Researcher: The target is a BRCT domain-containing protein, with this sequence: MADLKGKTFCFTGKLDSMTRKEAQELVEKHGGVSKSSVVKNLTYLVSNSDKETTKIIKAKEQGTKIITEKQFLELIK

The starting binder is an antibody Fv: VH: QITLKESGPTLVKPTQTLTLTCTFSGFSLDAAGVGVSWIRQPPGKALEWLASILPYDLKVNNPSLKSRLTVTKDTSKNQVVLTMTNMDPVDTATYYCARFRIIDDIGIGFDVWGQGTLVTVSS VL: DIQMTQSPSSLSTSVGDRVTITCRASQGISDDLAWYQQKPGKAPKLLIYAASNLYSGVASRFSGSGSGTDFTFTISSLQPEDVATYFCQQRKILLYTFGQGTKLEIK

A model of the two together, with the target as the first chain:
């Protein structure tokens, strides 16, 4: 099982395979930490959208890596 | 109108492999928040989830059966196929395929089911 | 594995009565619970999702409540067409478990 220890995740927008609550639980199950916002030093913002939302704008401004749901699922394989 | 229909053998001998096909219409497995699952129900008993195929080809099997189960899809034919190895009389059940949905990003449900097909495992 | 225990296993009551069925999870599942109706020889039908949300097209006499481990399904006024077996179902982290069912009959 993938180990997300030391990594923090924020989810924005709808996911295709699970609810956001389920995705947050999945992060915690693998040892990572879920955040409700784009905090300082956030490891990943997960988004399936290119729209310039508040979270996406903040992630770009502070250099947080933005990944898709598919990329997130590859991390936990 | 959304429909699903199970097809395949109704009688299987012990140790044989069961292959069931779910043919569906009225939705696409490429759609967000939609997937197909296999669920069985032994006569007079509880429903048991077997396997799901979700967006991004995410496949999830019931851990109690996972080595016996393979689920695949053919999006061009609107089909999902379940393969279950080493059948035993205790596997006698009605087998359903069902569409799950993520509903309002707060819940999950199997909102459309096939009619089911009874599979008997007997010598 | 999360076990779902329903009670009662069967229930016989009169048209117009209030019906209550409970479902207990072996560990906390938040509100990740659905309720289904299954008539003899038929596939289940989704009634309620996320513990308390009425699925589209389902009659308003059906309702659900609860969170954590204890959940309740209610029919406010039983109708003849409500004779069926009722199942709860949870999904936690992509894994599904169903309760054993409650058979509802009319006296």
């Amino acid at each position: 099982m993938a180990d997300l220890k030391g990594k923090t995740f924020c989810f924005t927008g709808k996911l295709d395979s699970m609810t956001r609550k389920e995705a947050q639980e999945l992060v915690e199950k693998h040892g990572g930490v879920s955040k409700s916002s784009v905090v300082k030093n956030l490891t990943y913002l997960v988004s399936n959208s290119d729209k310039e939302t508040t979270k996406i704008i903040k992630a770009k401004e502070q250099g947080t890596k933005i990944i898709t749901e598919k990329q997130f699922l590859e991390l936990i394989k | 109108q959304i429909t699903l229909k199970e097809s395949g053998p109704t009688l299987v001998k012990p140790t044989q492999t069961l292959t069931l096909t779910c043919t569906f219409s009225g939705f696409s497995l490429d759609a967000a928040g939609v997937g197909v699952s296999w669920i069985r129900q032994p006569p007079g008993k509880a429903l048991e989830w077997l396997a799901s195929i979700l967006p991004y080809d995410l496949k999830v099997n019931n851990p109690s059966l996972k080595s016996r189960l393979t689920v695949t899809k053919d999006t061009s034919k609107n089909q999902v196929v379940l393969t279950m190895t080493n059948m035993d009389p205790v596997d006698t059940a009605t087998y359903y395929c069902a569409r799950f949905r993520i509903i309002d990003d707060i819940g999950i449900g199997f909102d459309v089911w096939g009619q089911g097909t009874l599979v008997t495992v007997s010598s | 594995d999360i076990q779902m225990t329903q009670s009662p296993s069967s229930l016989s009551t009169s048209v117009g009565d209030r019906v209550t069925i409970t479902c207990r999870a072996s560990q906390g599942i938040s509100d990740d619970l659905a309720w289904y109706q299954q008539k003899p020889g038929k596939a289940p039908k989704l009634l309620i999702y996320a513990a308390s949300n009425l699925y589209s097209g389902v009659a308003s006499r059906f309702s659900g409540s609860g969170s954590g481990t204890d959940f309740t399904f209610t029919i406010s006024s039983l109708q003849p067409e409500d004779v069926a077996t009722y199942f709860c179902q949870q999904r936690k982290i992509l894994l599904y478990t169903f309760g054993q069912g409650t058979k509802l009959e009319i006296k």

How does it sit on the target?

Modeller: All structures and binding changes here are computed predictions, not observations. Numbering is sequential along each chain; H: and L: mark the binder's heavy and light chains, and target residues have no prefix.

The heavy chain covers a target loop. H:Gly33 and H:Tyr56 hydrogen-bond to Asp16, H:Ile102 rests on Ser17 and Met18, and H:Asp105 pairs with nearby Arg20. The light chain follows the adjoining helix, with salt bridges to Lys21 and Glu22 and with L:Ile93 against Leu26 and Lys29.

Researcher: True or false: serine in place of H:Phe100, with aspartate in place of L:Ser30, costs binding.

Modeller: True, predicted binding falls sharply. H:Phe100 grazes Ser17 and L:Ser30 hydrogen-bonds to Lys21, but this candidate has no reliable pose, so the cause is unclear. The start remains the baseline.

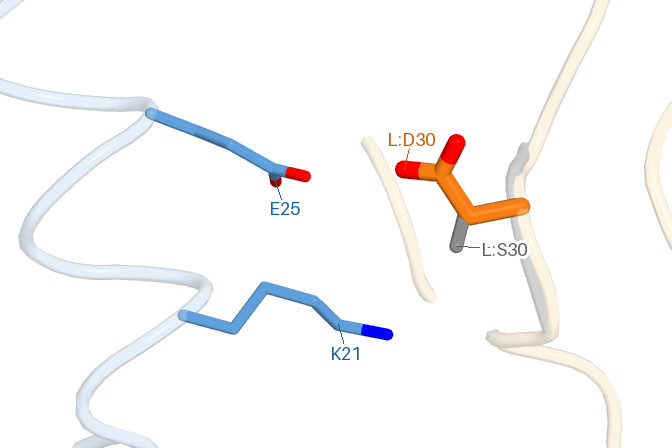
Aspartate in place of L:Ser30, overlaid on the earlier pose near Lys21 and Glu25, with the old side chain gray, the new orange and target residues blue. The close-ups each come from a single predicted structure, whose polar contacts are dashed; only those that persist from model to model count as bonds in the text.

Researcher: Should leucine in place of L:Ile93 bind worse than the baseline?

Modeller: No, it is predicted to bind better, and becomes the baseline. Leucine keeps Leu26 and Lys29 and also reaches Glu25, so branching farther from the backbone may fit this helix better. Nearby, L:Asp32 loses its salt bridge to Lys21.

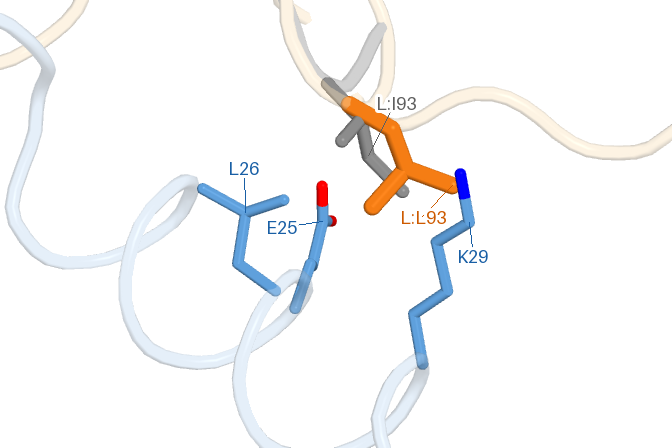
Leucine in place of L:Ile93, with Glu25, Leu26 and Lys29.

Researcher: Is lysine in place of H:Pro55, with asparagine in place of L:Leu93, favourable?

Modeller: No, the prediction is unfavourable. Lysine gains a salt bridge to Asp16 but leaves Ser17, while asparagine loses Glu25. A polar amide may suit Leu26 poorly, though either mutation could be responsible.

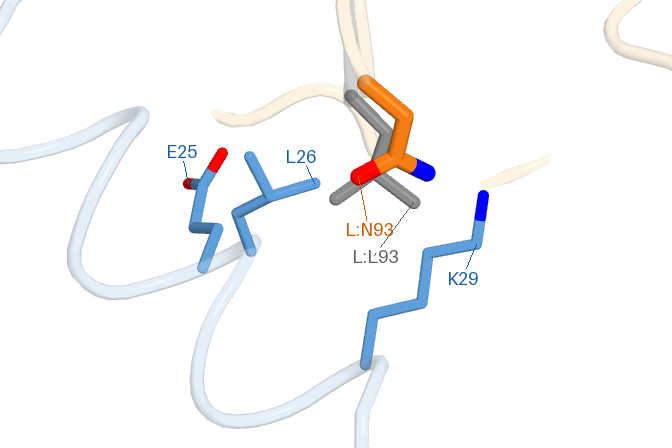
Asparagine in place of L:Leu93, with Glu25, Leu26 and Lys29.

Researcher: Is binding lost with tyrosine in place of H:Pro55 and tryptophan in place of L:Asp31?

Modeller: Yes, modelled binding declines steeply. Tyrosine keeps proline's contacts with Asp16 and Ser17, and tryptophan lies against Lys21, which aspartate only brushes in the baseline. The contacts don't explain it; proline's rigidity or aspartate's charge may matter.

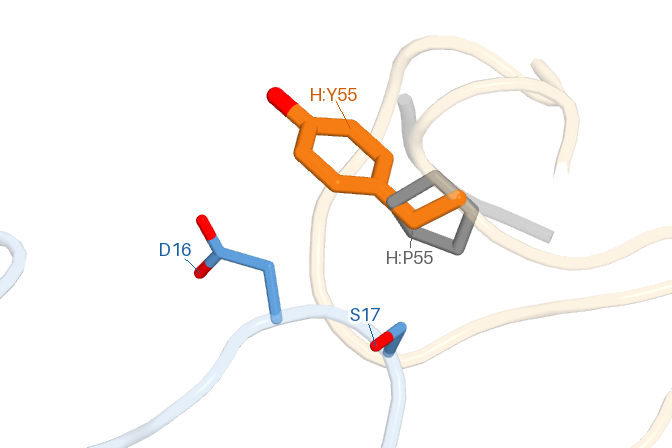
Tyrosine in place of H:Pro55, with Asp16 and Ser17.

Researcher: Do valine in place of H:Ile108 and alanine in place of L:Tyr96 make a weaker binder?

Modeller: A stronger one, by prediction, and both carry forward. H:108 stays at the fringe of the interface, and L:96 has no lasting contact before or after. The benefit may be indirect, as L:Asp32 regains its bridge to Lys21 and L:Lys92 settles against Glu25.

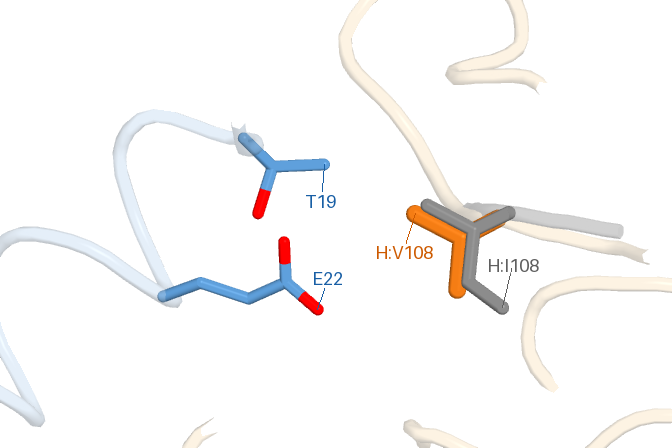
Valine in place of H:Ile108, with Thr19 and Glu22.

Researcher: True or false: alanine in place of H:Leu54, with histidine in place of H:Phe100, costs binding.

Modeller: False; it gains predicted binding and becomes the baseline. Alanine sits against Ser17, which leucine only skims, while histidine gives up phenylalanine's faint touch there. Less bulk may let the loop sit closer, but neither mutation is tested alone.

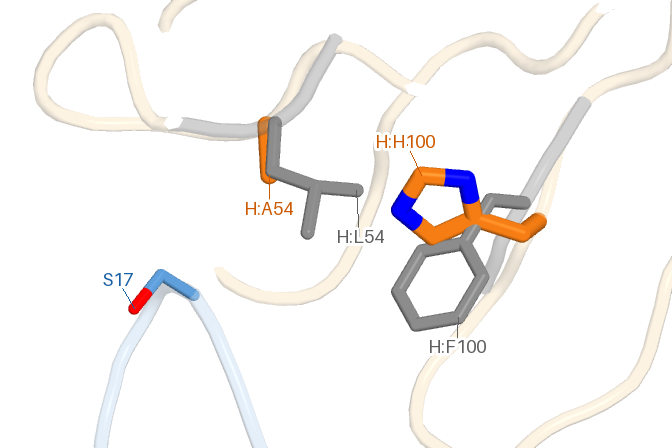
Alanine in place of H:Leu54 and histidine in place of H:Phe100, with Ser17.

Researcher: Should threonine in place of H:Ile102 bind worse than the baseline?

Modeller: Yes, it is expected to bind worse. Isoleucine covers Ser17 and Met18, whereas threonine shifts to Thr19. Losing hydrophobic contact with methionine probably outweighs a new salt bridge from H:Asp104 to Lys14.

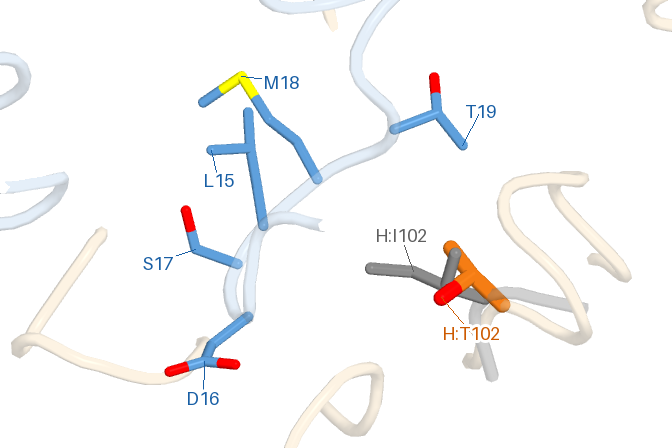
Threonine in place of H:Ile102, with Ser17, Met18 and Thr19.

Researcher: Is valine in place of H:Tyr56, with tyrosine in place of L:Lys92, favourable?

Modeller: No, it is computed to be very unfavourable, with no dependable pose. In the baseline, H:Tyr56 hydrogen-bonds to Asp16 and spans Glu69, Lys70 and Leu73, while L:Lys92 pairs with Glu25. Valine lacks that reach and tyrosine that charge, so both could contribute.

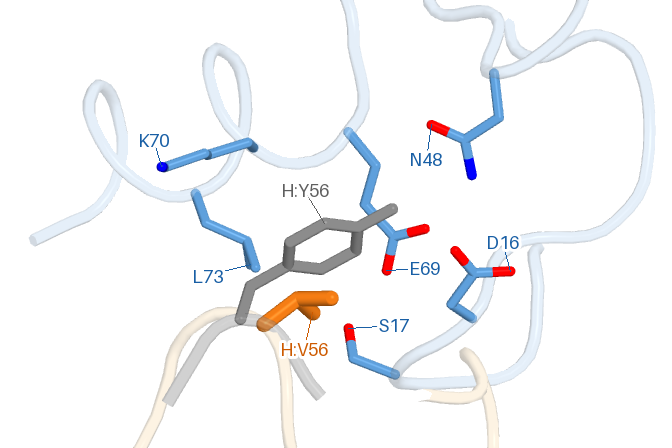
Valine in place of H:Tyr56, overlaid on the earlier pose near Asp16, Glu69, Lys70 and Leu73.

Researcher: Is binding lost with tyrosine in place of H:Ala54 and glycine in place of L:Leu93?

Modeller: Yes, predicted binding drops greatly. Tyrosine still meets Ser17, but glycine leaves Glu25 and hardly reaches Leu26 or Lys29. The L:Lys92 bridge to Glu25 also goes, suggesting a looser hold on the helix.

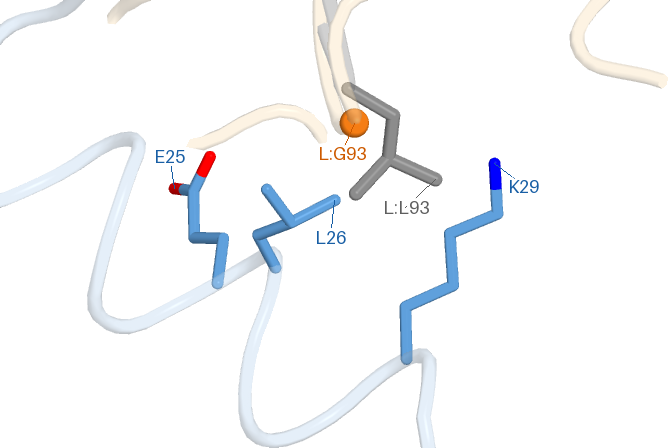
Glycine in place of L:Leu93, with Glu25, Leu26 and Lys29.

Researcher: Do leucine in place of H:Gly33 and tyrosine in place of H:Asp105 make a weaker binder?

Modeller: Yes, far weaker as modelled. Leucine keeps the backbone hydrogen bond to Asp16 and adds packing. Tyrosine stays on Lys14 but loses both the salt bridge and the hydrogen bond to Arg20, plausibly the main cost. L:Arg91 also loses its bridge to Glu22.

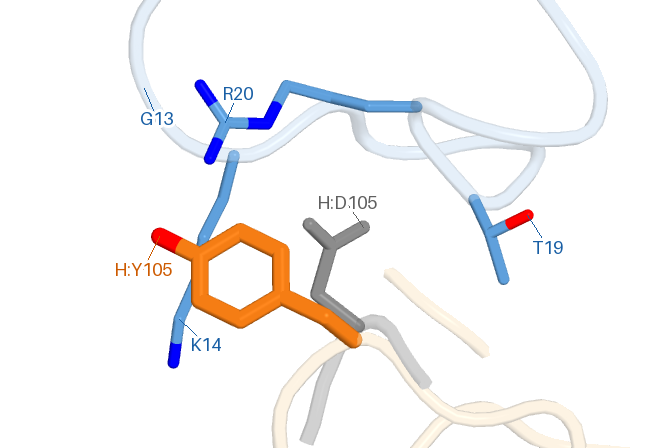
Tyrosine in place of H:Asp105, with Lys14 and Arg20.

Researcher: True or false: asparagine in place of H:Ile102, with lysine in place of L:Leu93, costs binding.

Modeller: True, the predicted loss is large, and no trustworthy pose emerges. The original side chains cover Met18 and Leu26 respectively, so polar replacements may undermine two hydrophobic contacts at once.

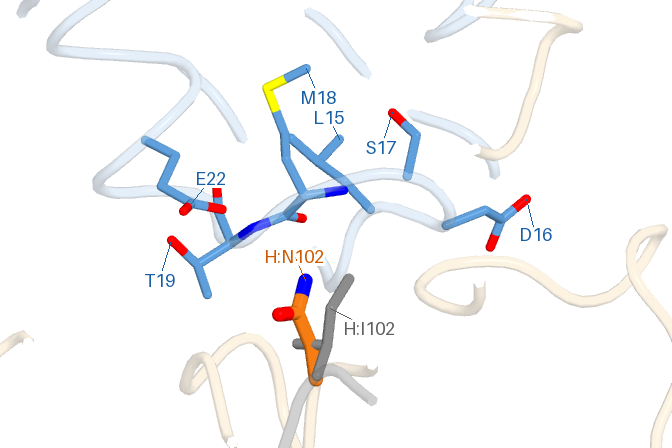
Asparagine in place of H:Ile102, overlaid on the earlier pose near Ser17 and Met18.

Researcher: Should a candidate with tyrosine in place of H:Ala54 and threonine in place of L:Ser30 bind worse?

Modeller: Yes, it is predicted to be worse than the baseline. Tyrosine retains Ser17, while threonine loses serine's hydrogen bond to Lys21 and only skims Lys21 and Glu25. That lost bond or tyrosine's bulk could explain it.

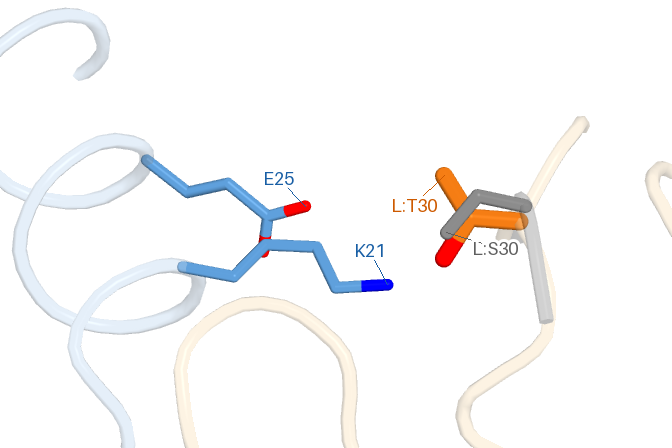
Threonine in place of L:Ser30, with Lys21 and Glu25.

Researcher: Is tyrosine in place of L:Arg91 favourable?

Modeller: No, the prediction is strongly unfavourable, and the pose is uncertain. Arginine forms a salt bridge with Glu22 that a neutral ring cannot replace. Since this mutation comes alone, it suggests that the pairing is an anchor.

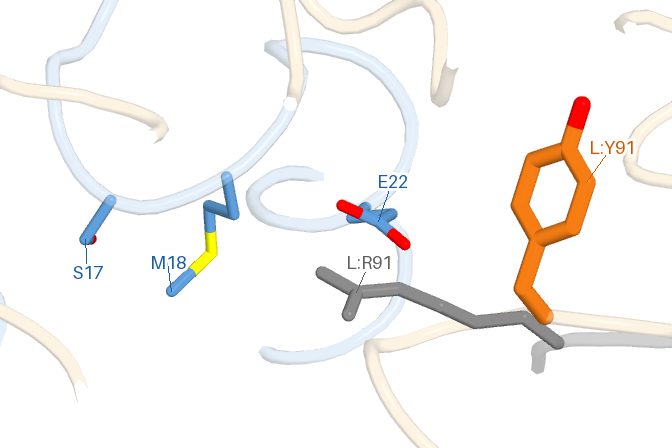
Tyrosine in place of L:Arg91, overlaid on the earlier pose near Ser17, Met18 and Glu22.

Researcher: Is binding lost with lysine in place of H:Tyr56 and arginine in place of L:Leu94?

Modeller: Yes, computed binding declines severely, and the binder cannot be placed reliably. The mutations remove the ring lying on Leu73 and the leucine lying on Met18, Glu22 and Leu26. These partly hydrophobic sites may accept charges poorly, despite the acids nearby.

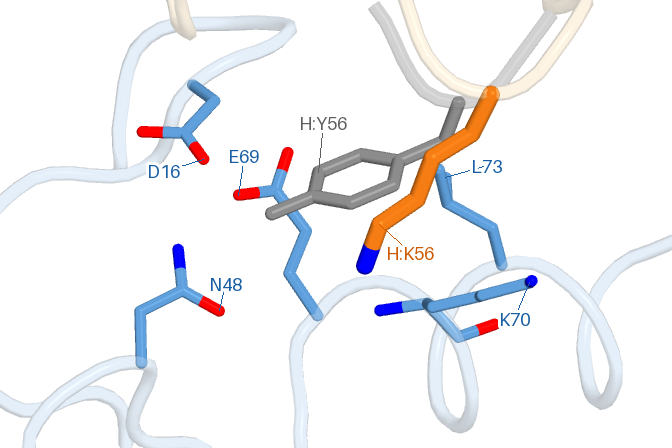
Lysine in place of H:Tyr56, overlaid on the earlier pose near Asp16, Glu69, Lys70 and Leu73.

Researcher: Do valine in place of H:Tyr56 and glutamine in place of L:Lys92 make a weaker binder?

Modeller: Yes, much weaker in the prediction, again without a settled pose. Glutamine is slimmer than tyrosine at L:92 yet brings no rescue. That points to the missing H:Tyr56 contacts, the missing bridge to Glu25, or both.

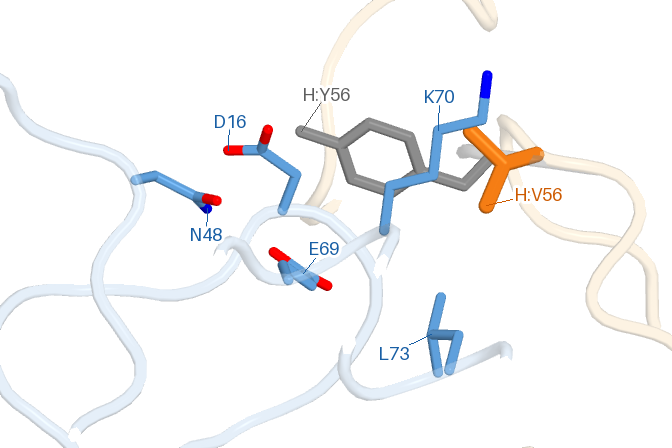
Valine in place of H:Tyr56, laid onto the earlier pose beside Asp16, Glu69, Lys70 and Leu73.

Researcher: True or false: histidine in place of both H:Val108 and L:Lys92 costs binding.

Modeller: True, a large loss is expected. H:108 loses its light touch on Thr19 and Glu22, and L:92 goes from a salt bridge with Glu25 to a glancing contact. Histidine, shorter and mostly neutral, probably substitutes poorly for lysine, though its bulk at H:108 may also matter.

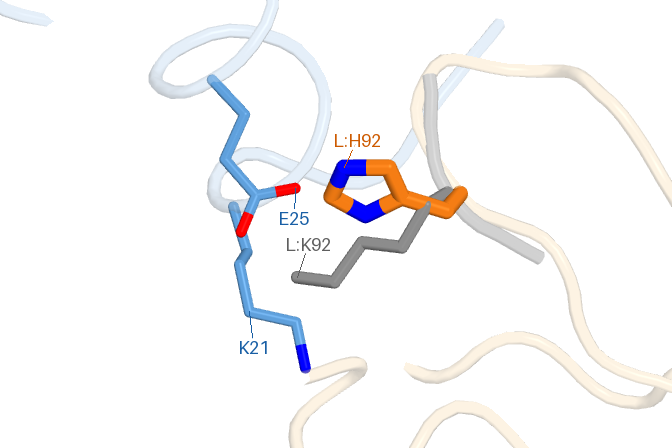
Histidine in place of L:Lys92, with Lys21 and Glu25.

Researcher: Should lysine in place of L:Leu94 bind worse than the baseline?

Modeller: Yes, it is predicted to be far worse. Lysine keeps Met18 and adds a hydrogen bond to the Ser17 backbone, but leaves Glu22 and Leu26, while L:Asp32 loses its bridge to Lys21. The new bond apparently cannot repay the lost packing.

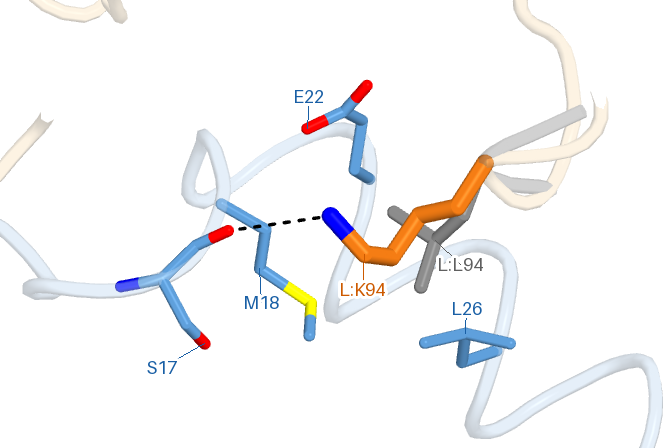
Lysine in place of L:Leu94, with Ser17, Met18, Glu22 and Leu26.

Researcher: Which design is best overall?

Modeller: The one with alanine in place of H:Leu54, histidine in place of H:Phe100, valine in place of H:Ile108, leucine in place of L:Ile93 and alanine in place of L:Tyr96. It has a confidently modelled interface and is predicted to bind far better than the start.

Its sequence is: VH: QITLKESGPTLVKPTQTLTLTCTFSGFSLDAAGVGVSWIRQPPGKALEWLASIAPYDLKVNNPSLKSRLTVTKDTSKNQVVLTMTNMDPVDTATYYCARHRIIDDIGVGFDVWGQGTLVTVSS VL: DIQMTQSPSSLSTSVGDRVTITCRASQGISDDLAWYQQKPGKAPKLLIYAASNLYSGVASRFSGSGSGTDFTFTISSLQPEDVATYFCQQRKLLLATFGQGTKLEIK

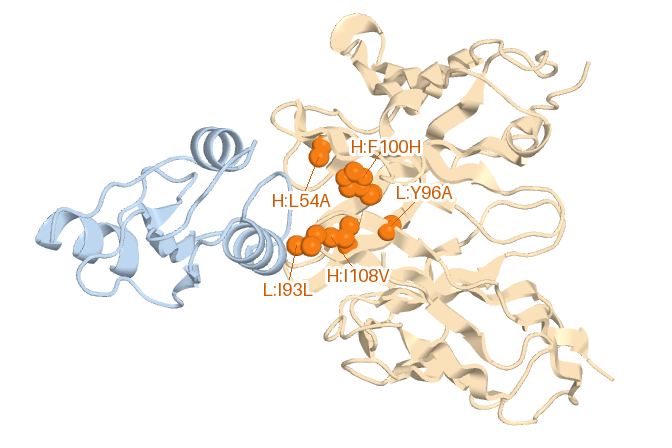
The whole final complex, with the target pale blue, the binder pale orange and side chains that differ from the start as orange spheres.

Researcher: What does this target want from a binder?

Modeller: The predictions favour aliphatic side chains over Met18 and Leu26, bordered by matched charges. Single mutations give the clearest support for isoleucine at H:102, leucine at L:93 and L:94, and arginine at L:91 facing Glu22.

Paired mutations suggest, less firmly, tyrosine at H:56 between Asp16 and Leu73, aspartate at H:105 for Arg20, lysine at L:92 for Glu25, and serine at L:30 and aspartate at L:31 near Lys21. They also lean toward compact residues at H:54, H:55 and H:108.

The predictions argue against making the hydrophobic contacts polar or neutralising the salt bridges, even when a new polar contact forms in exchange.